Designing a minibinder for a DUF3077 protein

An arginine, long and positively charged, sits at one end of a largely hydrophobic helical surface on the DUF3077 domain-containing protein of Pseudomonas solani. That surface is the target of a 68-residue, three-helix binder. All structures and outcomes here are computed, and none has been measured.

Target sequence: MNAKVKFQPRLAGESIKTVEGGGTSFHYSGDVDKEQFLFSVTPGVEMRDALNTIYLLLTMIEEPLHDAGMGEPLQDNEAWRVKFVFDAAQAGILSLIGALDEEAREAGQTVISMV

Starting binder: MSEKEKKAKRLEKAFKEVKEALDEGADDLEILLPLLDLLLVIVKDYGIPKEFYEKAKEYKKVVEELIS

Computed backbone of the complex, before any changes:
Amino acid sequence: MNAKVKFQPRLAGESIKTVEGGGTSFHYSGDVDKEQFLFSVTPGVEMRDALNTIYLLLTMIEEPLHDAGMGEPLQDNEAWRVKFVFDAAQAGILSLIGALDEEAREAGQTVISMV
Amino acid sequence: MSEKEKKAKRLEKAFKEVKEALDEGADDLEILLPLLDLLLVIVKDYGIPKEFYEKAKEYKKVVEELIS
Repeated sequence: MNAKVKFQPRLAGESIKTVEGGGTSFHYSGDVDKEQFLFSVTPGVEMRDALNTIYLLLTMIEEPLHDAGMGEPLQDNEAWRVKFVFDAAQAGILSLIGALDEEAREAGQTVISMV
Repeated sequence: MSEKEKKAKRLEKAFKEVKEALDEGADDLEILLPLLDLLLVIVKDYGIPKEFYEKAKEYKKVVEELIS
């Protein structure tokens, strides 16, 4: 059950930073039996810096997404690059959500579900 | 308006909302919210992992509550 709670600022003055956790690794190594990922989000990156980076990553795929929406099919190599960039942005966002969940848990607040 | 044009406009709007939040110096959660919305638009309109879509919708609701 997911419970909603108002998030409180940190008491120690530290910012939210990226964490290691579920969904923060991406790009399978090609061995489905091992479920190994080649890349992961580095923990300890300031939230504002991560947000800026995630936005910039997504701007790199804006044009091919727009073209696909207008009926231009993505070629195989372009589709691969779009998916790679999206997976990186997703991992970054999941890392930040995990950091918010850890902050809430440490403060004794209701835990944000990591789904 | 065609479905293709509607998708393009939703994508443009979603990118614009993140850019505006960043340019205005919004708080981190107020940037994360439109960023989540942008990812949801991409997943829904362009067919990237459906499982992420349901999870991201849930996270968007939680973030909205946190900043209200």

The arginine is target Arg48, and it meets the loop between the binder's first two helices. Each round makes replacements in the working design, the best binder so far, and is compared with it.

Round 1. Binder Asp27, a loop residue that only grazes target Arg48, changes to Asn. The predicted stability of the complex is essentially unchanged, so the starting binder remains the working design. Asn27 grazes the arginine too, suggesting that a negative charge here adds little.

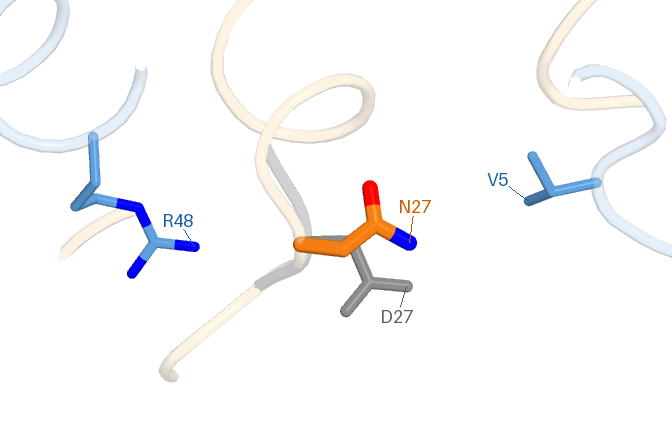
Asp27 to Asn beside target Val5 and Arg48, with the old side chain gray, the new one orange and target residues blue. Dashes in these pictures mark polar contacts in a single prediction; only those that persist from model to model count as bonds in the text.

Round 2. The replacements are Leu39 to Val in helix 2 and Glu65 to Gln in helix 3. Leu39 rests against target Leu58, Phe86 and Ile93, while Glu65 brushes target Lys4. Together they leave predicted stability about level and are not kept. Val39 gives up Leu58 but retains Phe86 and Ile93, which may be enough, and Gln65 has no lasting contact.

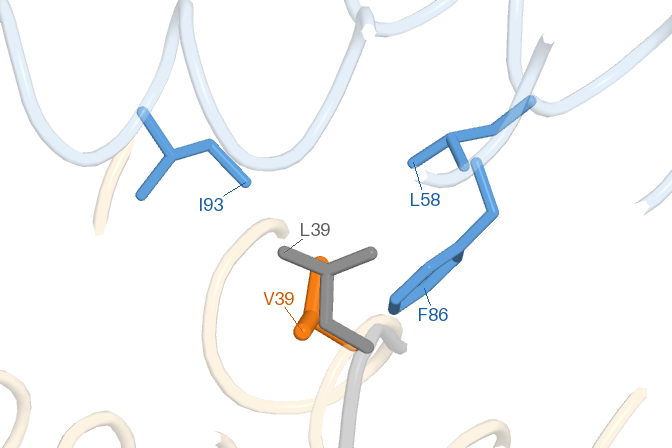
Leu39 to Val, with target Leu58, Phe86 and Ile93.

Round 3. Leu35 to Trp alters a helix 2 residue lying against target Ile54 and Ile93, and Glu58 to Gln alters a helix 3 residue with no stable contact. The pair is predicted to destabilize the complex greatly and is discarded. Trp35 adds target Leu51, Tyr55 and Leu58, and Gln58 stays uninvolved. However, binder Asp28 loses its salt bridge to target Arg48 and its contacts with Met47 and Leu51. The bulky ring may shift the helix at the expense of that end of the interface.

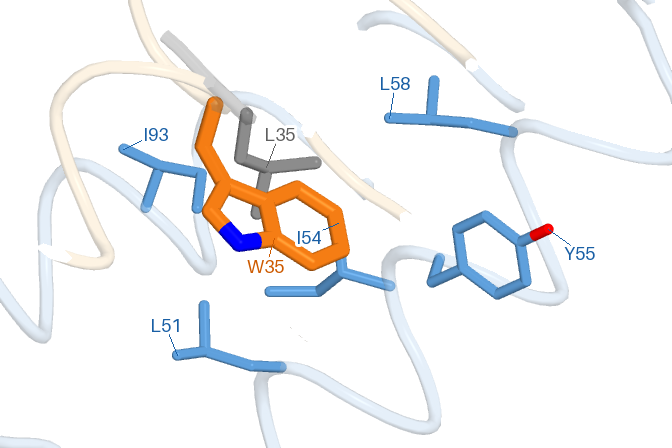
Leu35 to Trp among target Leu51, Ile54, Tyr55, Leu58 and Ile93.

Round 4. Ile31 to Glu comes with Leu66 to Pro. Ile31, in helix 2, leans on target Arg48 and Leu51, and Leu66, late in helix 3, meets target Phe7. This variant is predicted to destabilize the complex severely and is dropped. No reliable binding arrangement emerges. Either replacement could be responsible, since glutamate brings charge to a hydrophobic contact and proline tends to break helices.

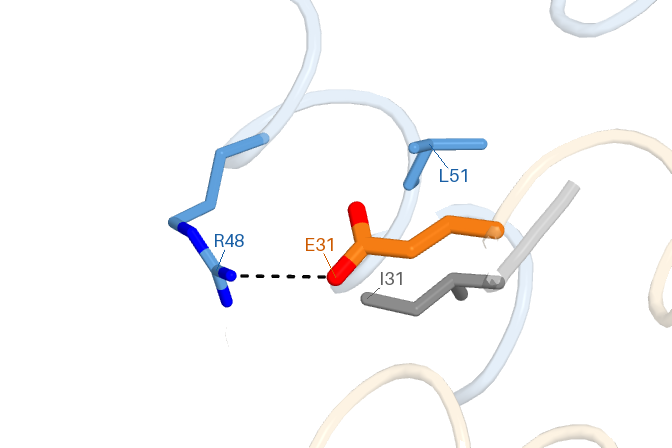
Ile31 to Glu, with target Arg48 and Leu51.

Round 5. Phe15 to His is paired with Glu58 to Gln. In helix 1, Phe15 covers target Leu58, Thr59 and Glu62, whereas binder Glu58 has no regular partner. The combination is predicted to destabilize the complex and is set aside. His15 keeps those neighbors and adds a backbone hydrogen bond to target Tyr55, and Gln58 again contributes no contact. Binder Glu12 gains a hydrogen bond to target His66, but binder Leu39 and Phe52 lose target Leu58 and Phe86, respectively. A smaller, more polar ring may bury this patch less well.

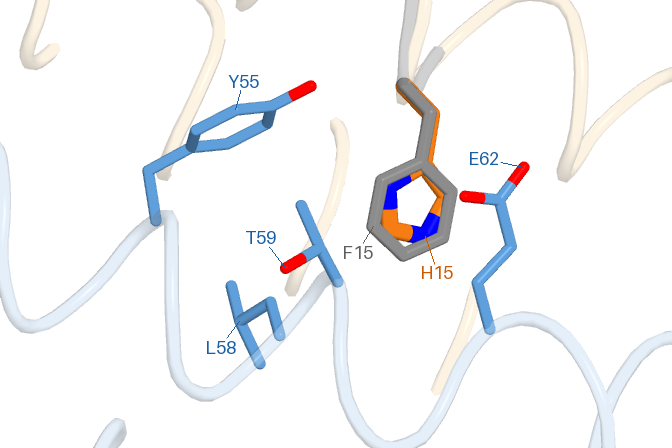
Phe15 to His, with target Tyr55, Leu58, Thr59 and Glu62.

Round 6. Ala26 to Leu changes a loop residue whose backbone hydrogen-bonds to target Arg48, and Leu38 to Tyr changes a helix 2 residue touching target Leu58. A large destabilization is predicted, so neither is retained. The binder cannot be placed with confidence. Both side chains grow, making crowding plausible, though their effects cannot be separated.

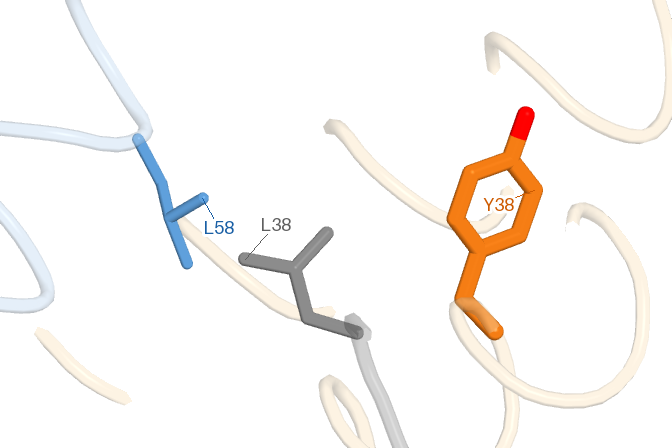
Leu38 to Tyr near target Leu58, with the variant laid onto the earlier design's pose.

Round 7. Asp28 to Trp is the sole replacement. Near the start of helix 2, Asp28 forms the salt bridge with target Arg48 and touches Met47 and Leu51. The change is predicted to destabilize the complex strongly and is rejected. Trp28 contacts target Ile16, Met47 and Leu100, but the bridge is gone, and binder Ile31 loses Arg48 as well. New hydrophobic contact apparently cannot make up for a compact acid paired with the arginine.

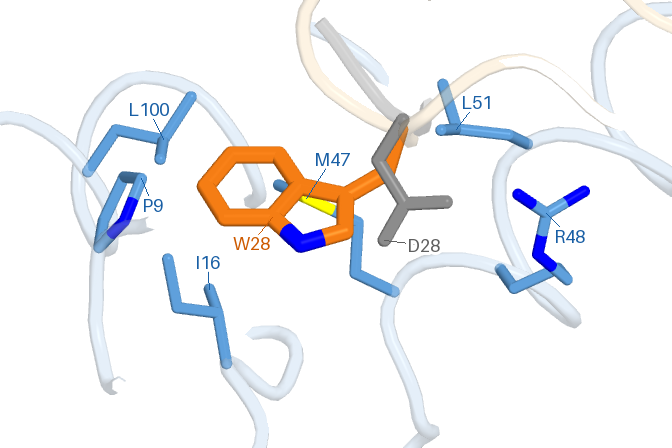
Asp28 to Trp, with target Pro9, Ile16, Met47, Arg48, Leu51 and Leu100.

Round 8. Ala26 to Ile and Leu66 to Thr revisit the backbone partner of target Arg48 and the side chain against target Phe7. They are predicted to destabilize the complex, and the working design stands. Both interactions survive, so the contacts do not explain the loss. Threonine may simply be a poorer hydrophobic partner, or isoleucine may strain the loop.

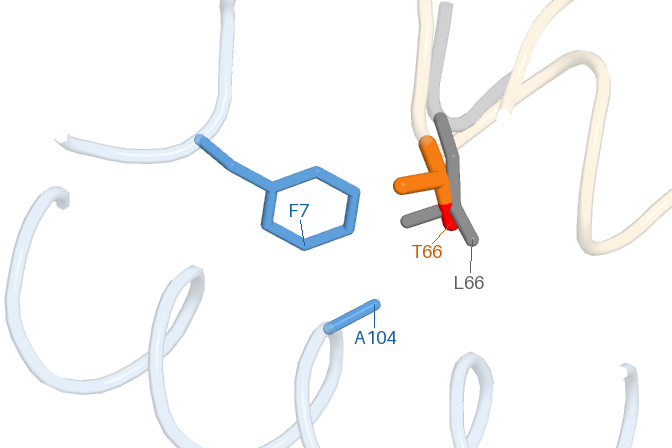
Leu66 to Thr near target Phe7 and Ala104, with the old binder laid onto the new pose.

Round 9. Leu39 to Tyr is combined with Val62 to Phe. Leu39 contacts target Leu58, Phe86 and Ile93, while Val62, in helix 3, makes no consistent contact. The pair is predicted to stabilize the complex, and both enter the working design. Tyr39 trades Leu58 for target Gln90, to which it hydrogen-bonds, and Phe62 reaches target Leu100, Asp101 and Ala104. Binder Val43 and Phe52 lose target Phe86, and Leu35 loses Ile93. The new hydrogen bond, the added burial or both presumably outweigh these losses.

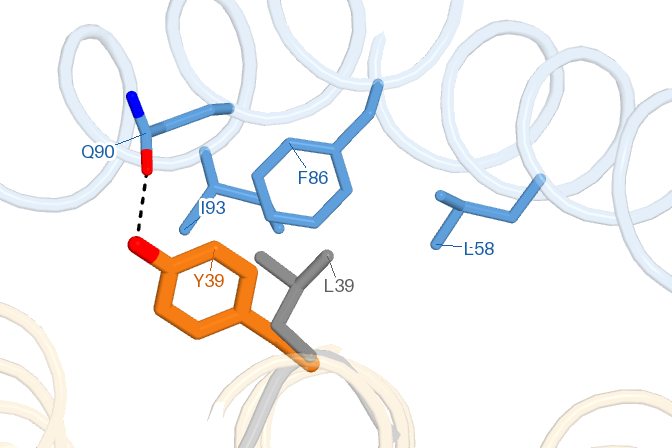
Leu39 to Tyr, with target Leu58, Phe86, Gln90 and Ile93.

Round 10. In helix 1, Leu11 to Tyr accompanies Lys19 to Asn. Leu11 sits against target Leu65 and His66, and Lys19 skims target Tyr55. The prediction is a much less stable complex, so both are dropped. Tyr11 keeps His66 but loses Leu65, binder Tyr46 loses target Gly69, and Asn19 remains peripheral. A poor fit for the larger ring is one explanation, although asparagine could also weaken the helix.

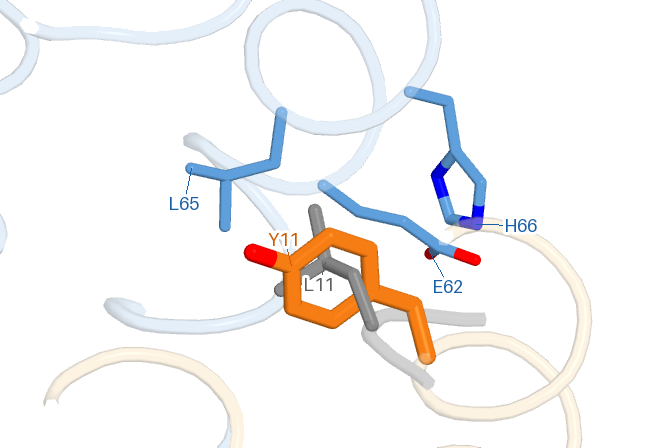
Leu11 to Tyr, with target Glu62, Leu65 and His66.

Round 11. Asp27 to Ala trims the loop residue at the fringe of target Arg48. It is predicted neither to stabilize nor to destabilize the complex appreciably, and Asp27 stays. Ala27 has the same glancing contact. Together with round 1, this suggests that neither charge nor polarity matters much here, unlike at neighboring Asp28.

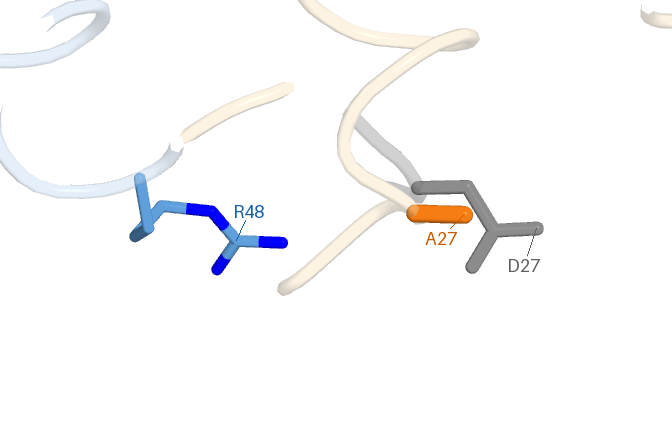
Asp27 to Ala beside target Arg48.

Round 12. Ile31 to Glu returns, now with Ile48 to Glu. Binder Ile31 touches target Arg48 and Leu51, and binder Ile48, in the loop after helix 2, touches target Phe86. The two are predicted to destabilize the complex sharply and are not adopted. No dependable placement is found. Each puts a carboxylate where a hydrophobic side chain met the target, and either might be costly.

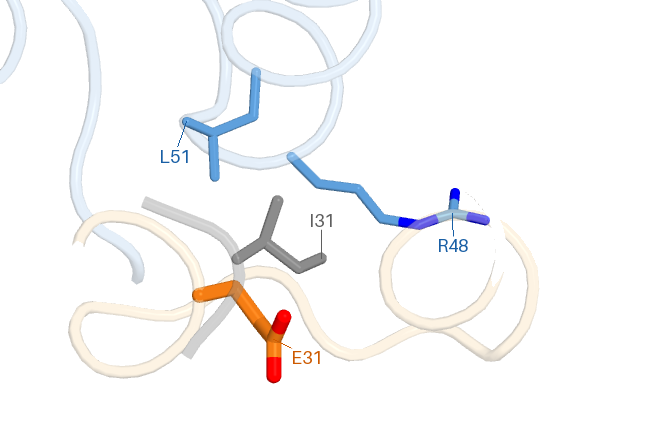
Ile31 to Glu, shown with target Arg48 and Leu51.

Round 13. Ile48 to Glu is made alone, at the binder's loop contact with target Phe86. Predicted stability hardly moves, and the working design keeps Ile48. Glu48 has no persistent contact, so this interaction seems dispensable. That points to Glu31 as the main cause in round 12, and it fits round 4. Even beside an arginine, position 31 appears to need hydrophobic character.

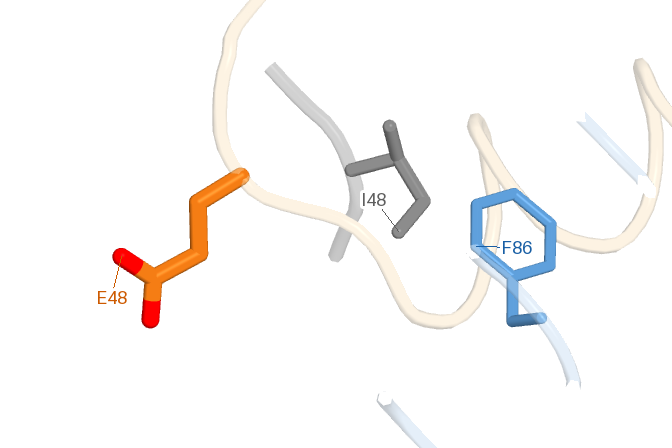
Ile48 to Glu near target Phe86.

Round 14. Pro49 to Gly changes a residue in the same loop that has no steady partner on the target. This replacement is predicted to stabilize the complex and joins the working design. Gly49 only brushes target Phe86, but binder Val43 regains its contact with that ring. Glycine's backbone freedom may let the end of helix 2 settle more closely.

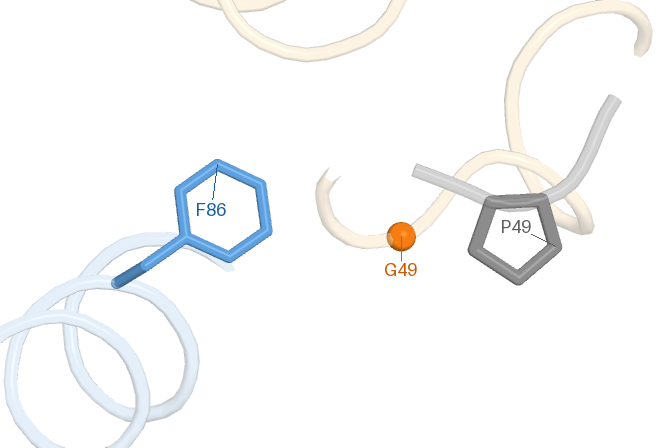
Pro49 to Gly near target Phe86, with the old binder laid onto the new pose.

Round 15. Ile31 to Trp enlarges the side chain lying against target Arg48 and Leu51. It is predicted to destabilize the complex heavily and is discarded. The modelled binder again has no trustworthy position. Since both glutamate and tryptophan fare badly, the space probably calls for modest size as well as hydrophobicity.

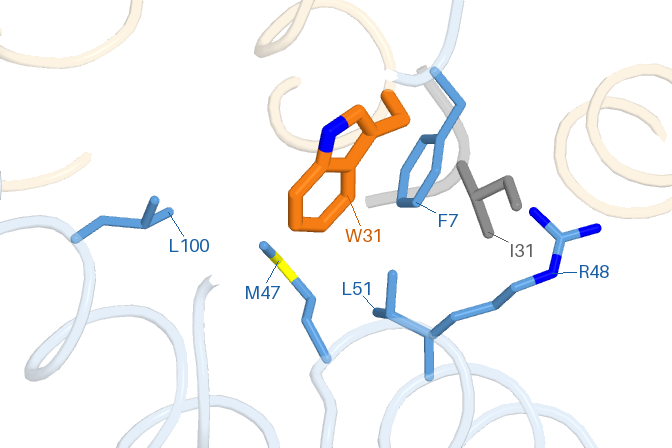
Ile31 to Trp, with target Phe7, Met47, Arg48, Leu51 and Leu100.

Round 16. Phe52 to Leu and Phe62 to Val both shrink helix 3 residues. Phe52 touches target Gln90, and Phe62 now spans target Leu100, Asp101, Ala104 and Ile112. The pair is predicted to destabilize the complex and is not kept. Leu52 retains Gln90 and adds target Leu94, whereas Val62 holds only Ile112, and binder Leu66 loses target Leu100. The lost coverage suggests that the ring at position 62 is useful, although it is never tested alone.

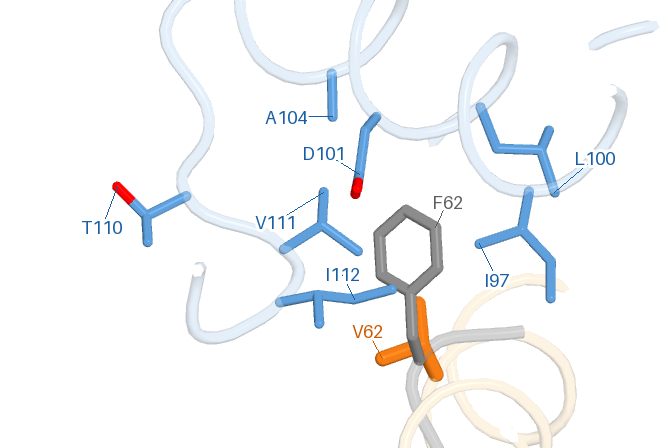
Phe62 to Val, with target Ile97, Leu100, Asp101, Ala104, Thr110, Val111 and Ile112.

The best design overall is the one from round 14, carrying Leu39 to Tyr, Pro49 to Gly and Val62 to Phe. Its modelled interface is confident, and its complex is predicted to be far more stable than the starting one.

Final binder: MSEKEKKAKRLEKAFKEVKEALDEGADDLEILLPLLDLYLVIVKDYGIGKEFYEKAKEYKKFVEELIS

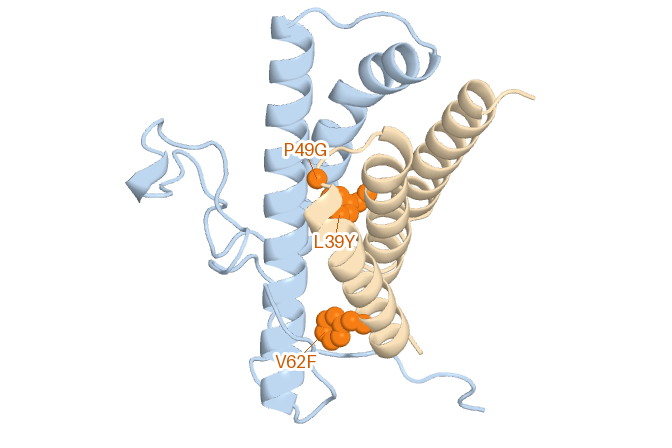
The final complex, with the target pale blue, the binder pale orange and side chains that differ from the start as orange spheres.

Around target Arg48 and Leu51, the predictions favor a salt-bridging aspartate at binder position 28 and a medium hydrophobic side chain, isoleucine, at 31. Tryptophan is best avoided at both, as is glutamate at 31. Glycine is preferred to proline at binder position 49, near target Phe86, while positions 27 and 48 tolerate the replacements tried.

The remaining preferences rest on paired replacements and are less certain. The predictions favor keeping binder Leu11, Phe15, Leu35 and Leu38 along the target helix running from Ile54 to His66, with a small Ala26 beside target Arg48 and Leu66 against target Phe7. They also favor Tyr39, hydrogen-bonded to target Gln90, and Phe62 over target Leu100 and Ala104. Overall, added bulk is favored where it reaches unused surface or offers a hydrogen bond, and disfavored where it appears to crowd an already close fit.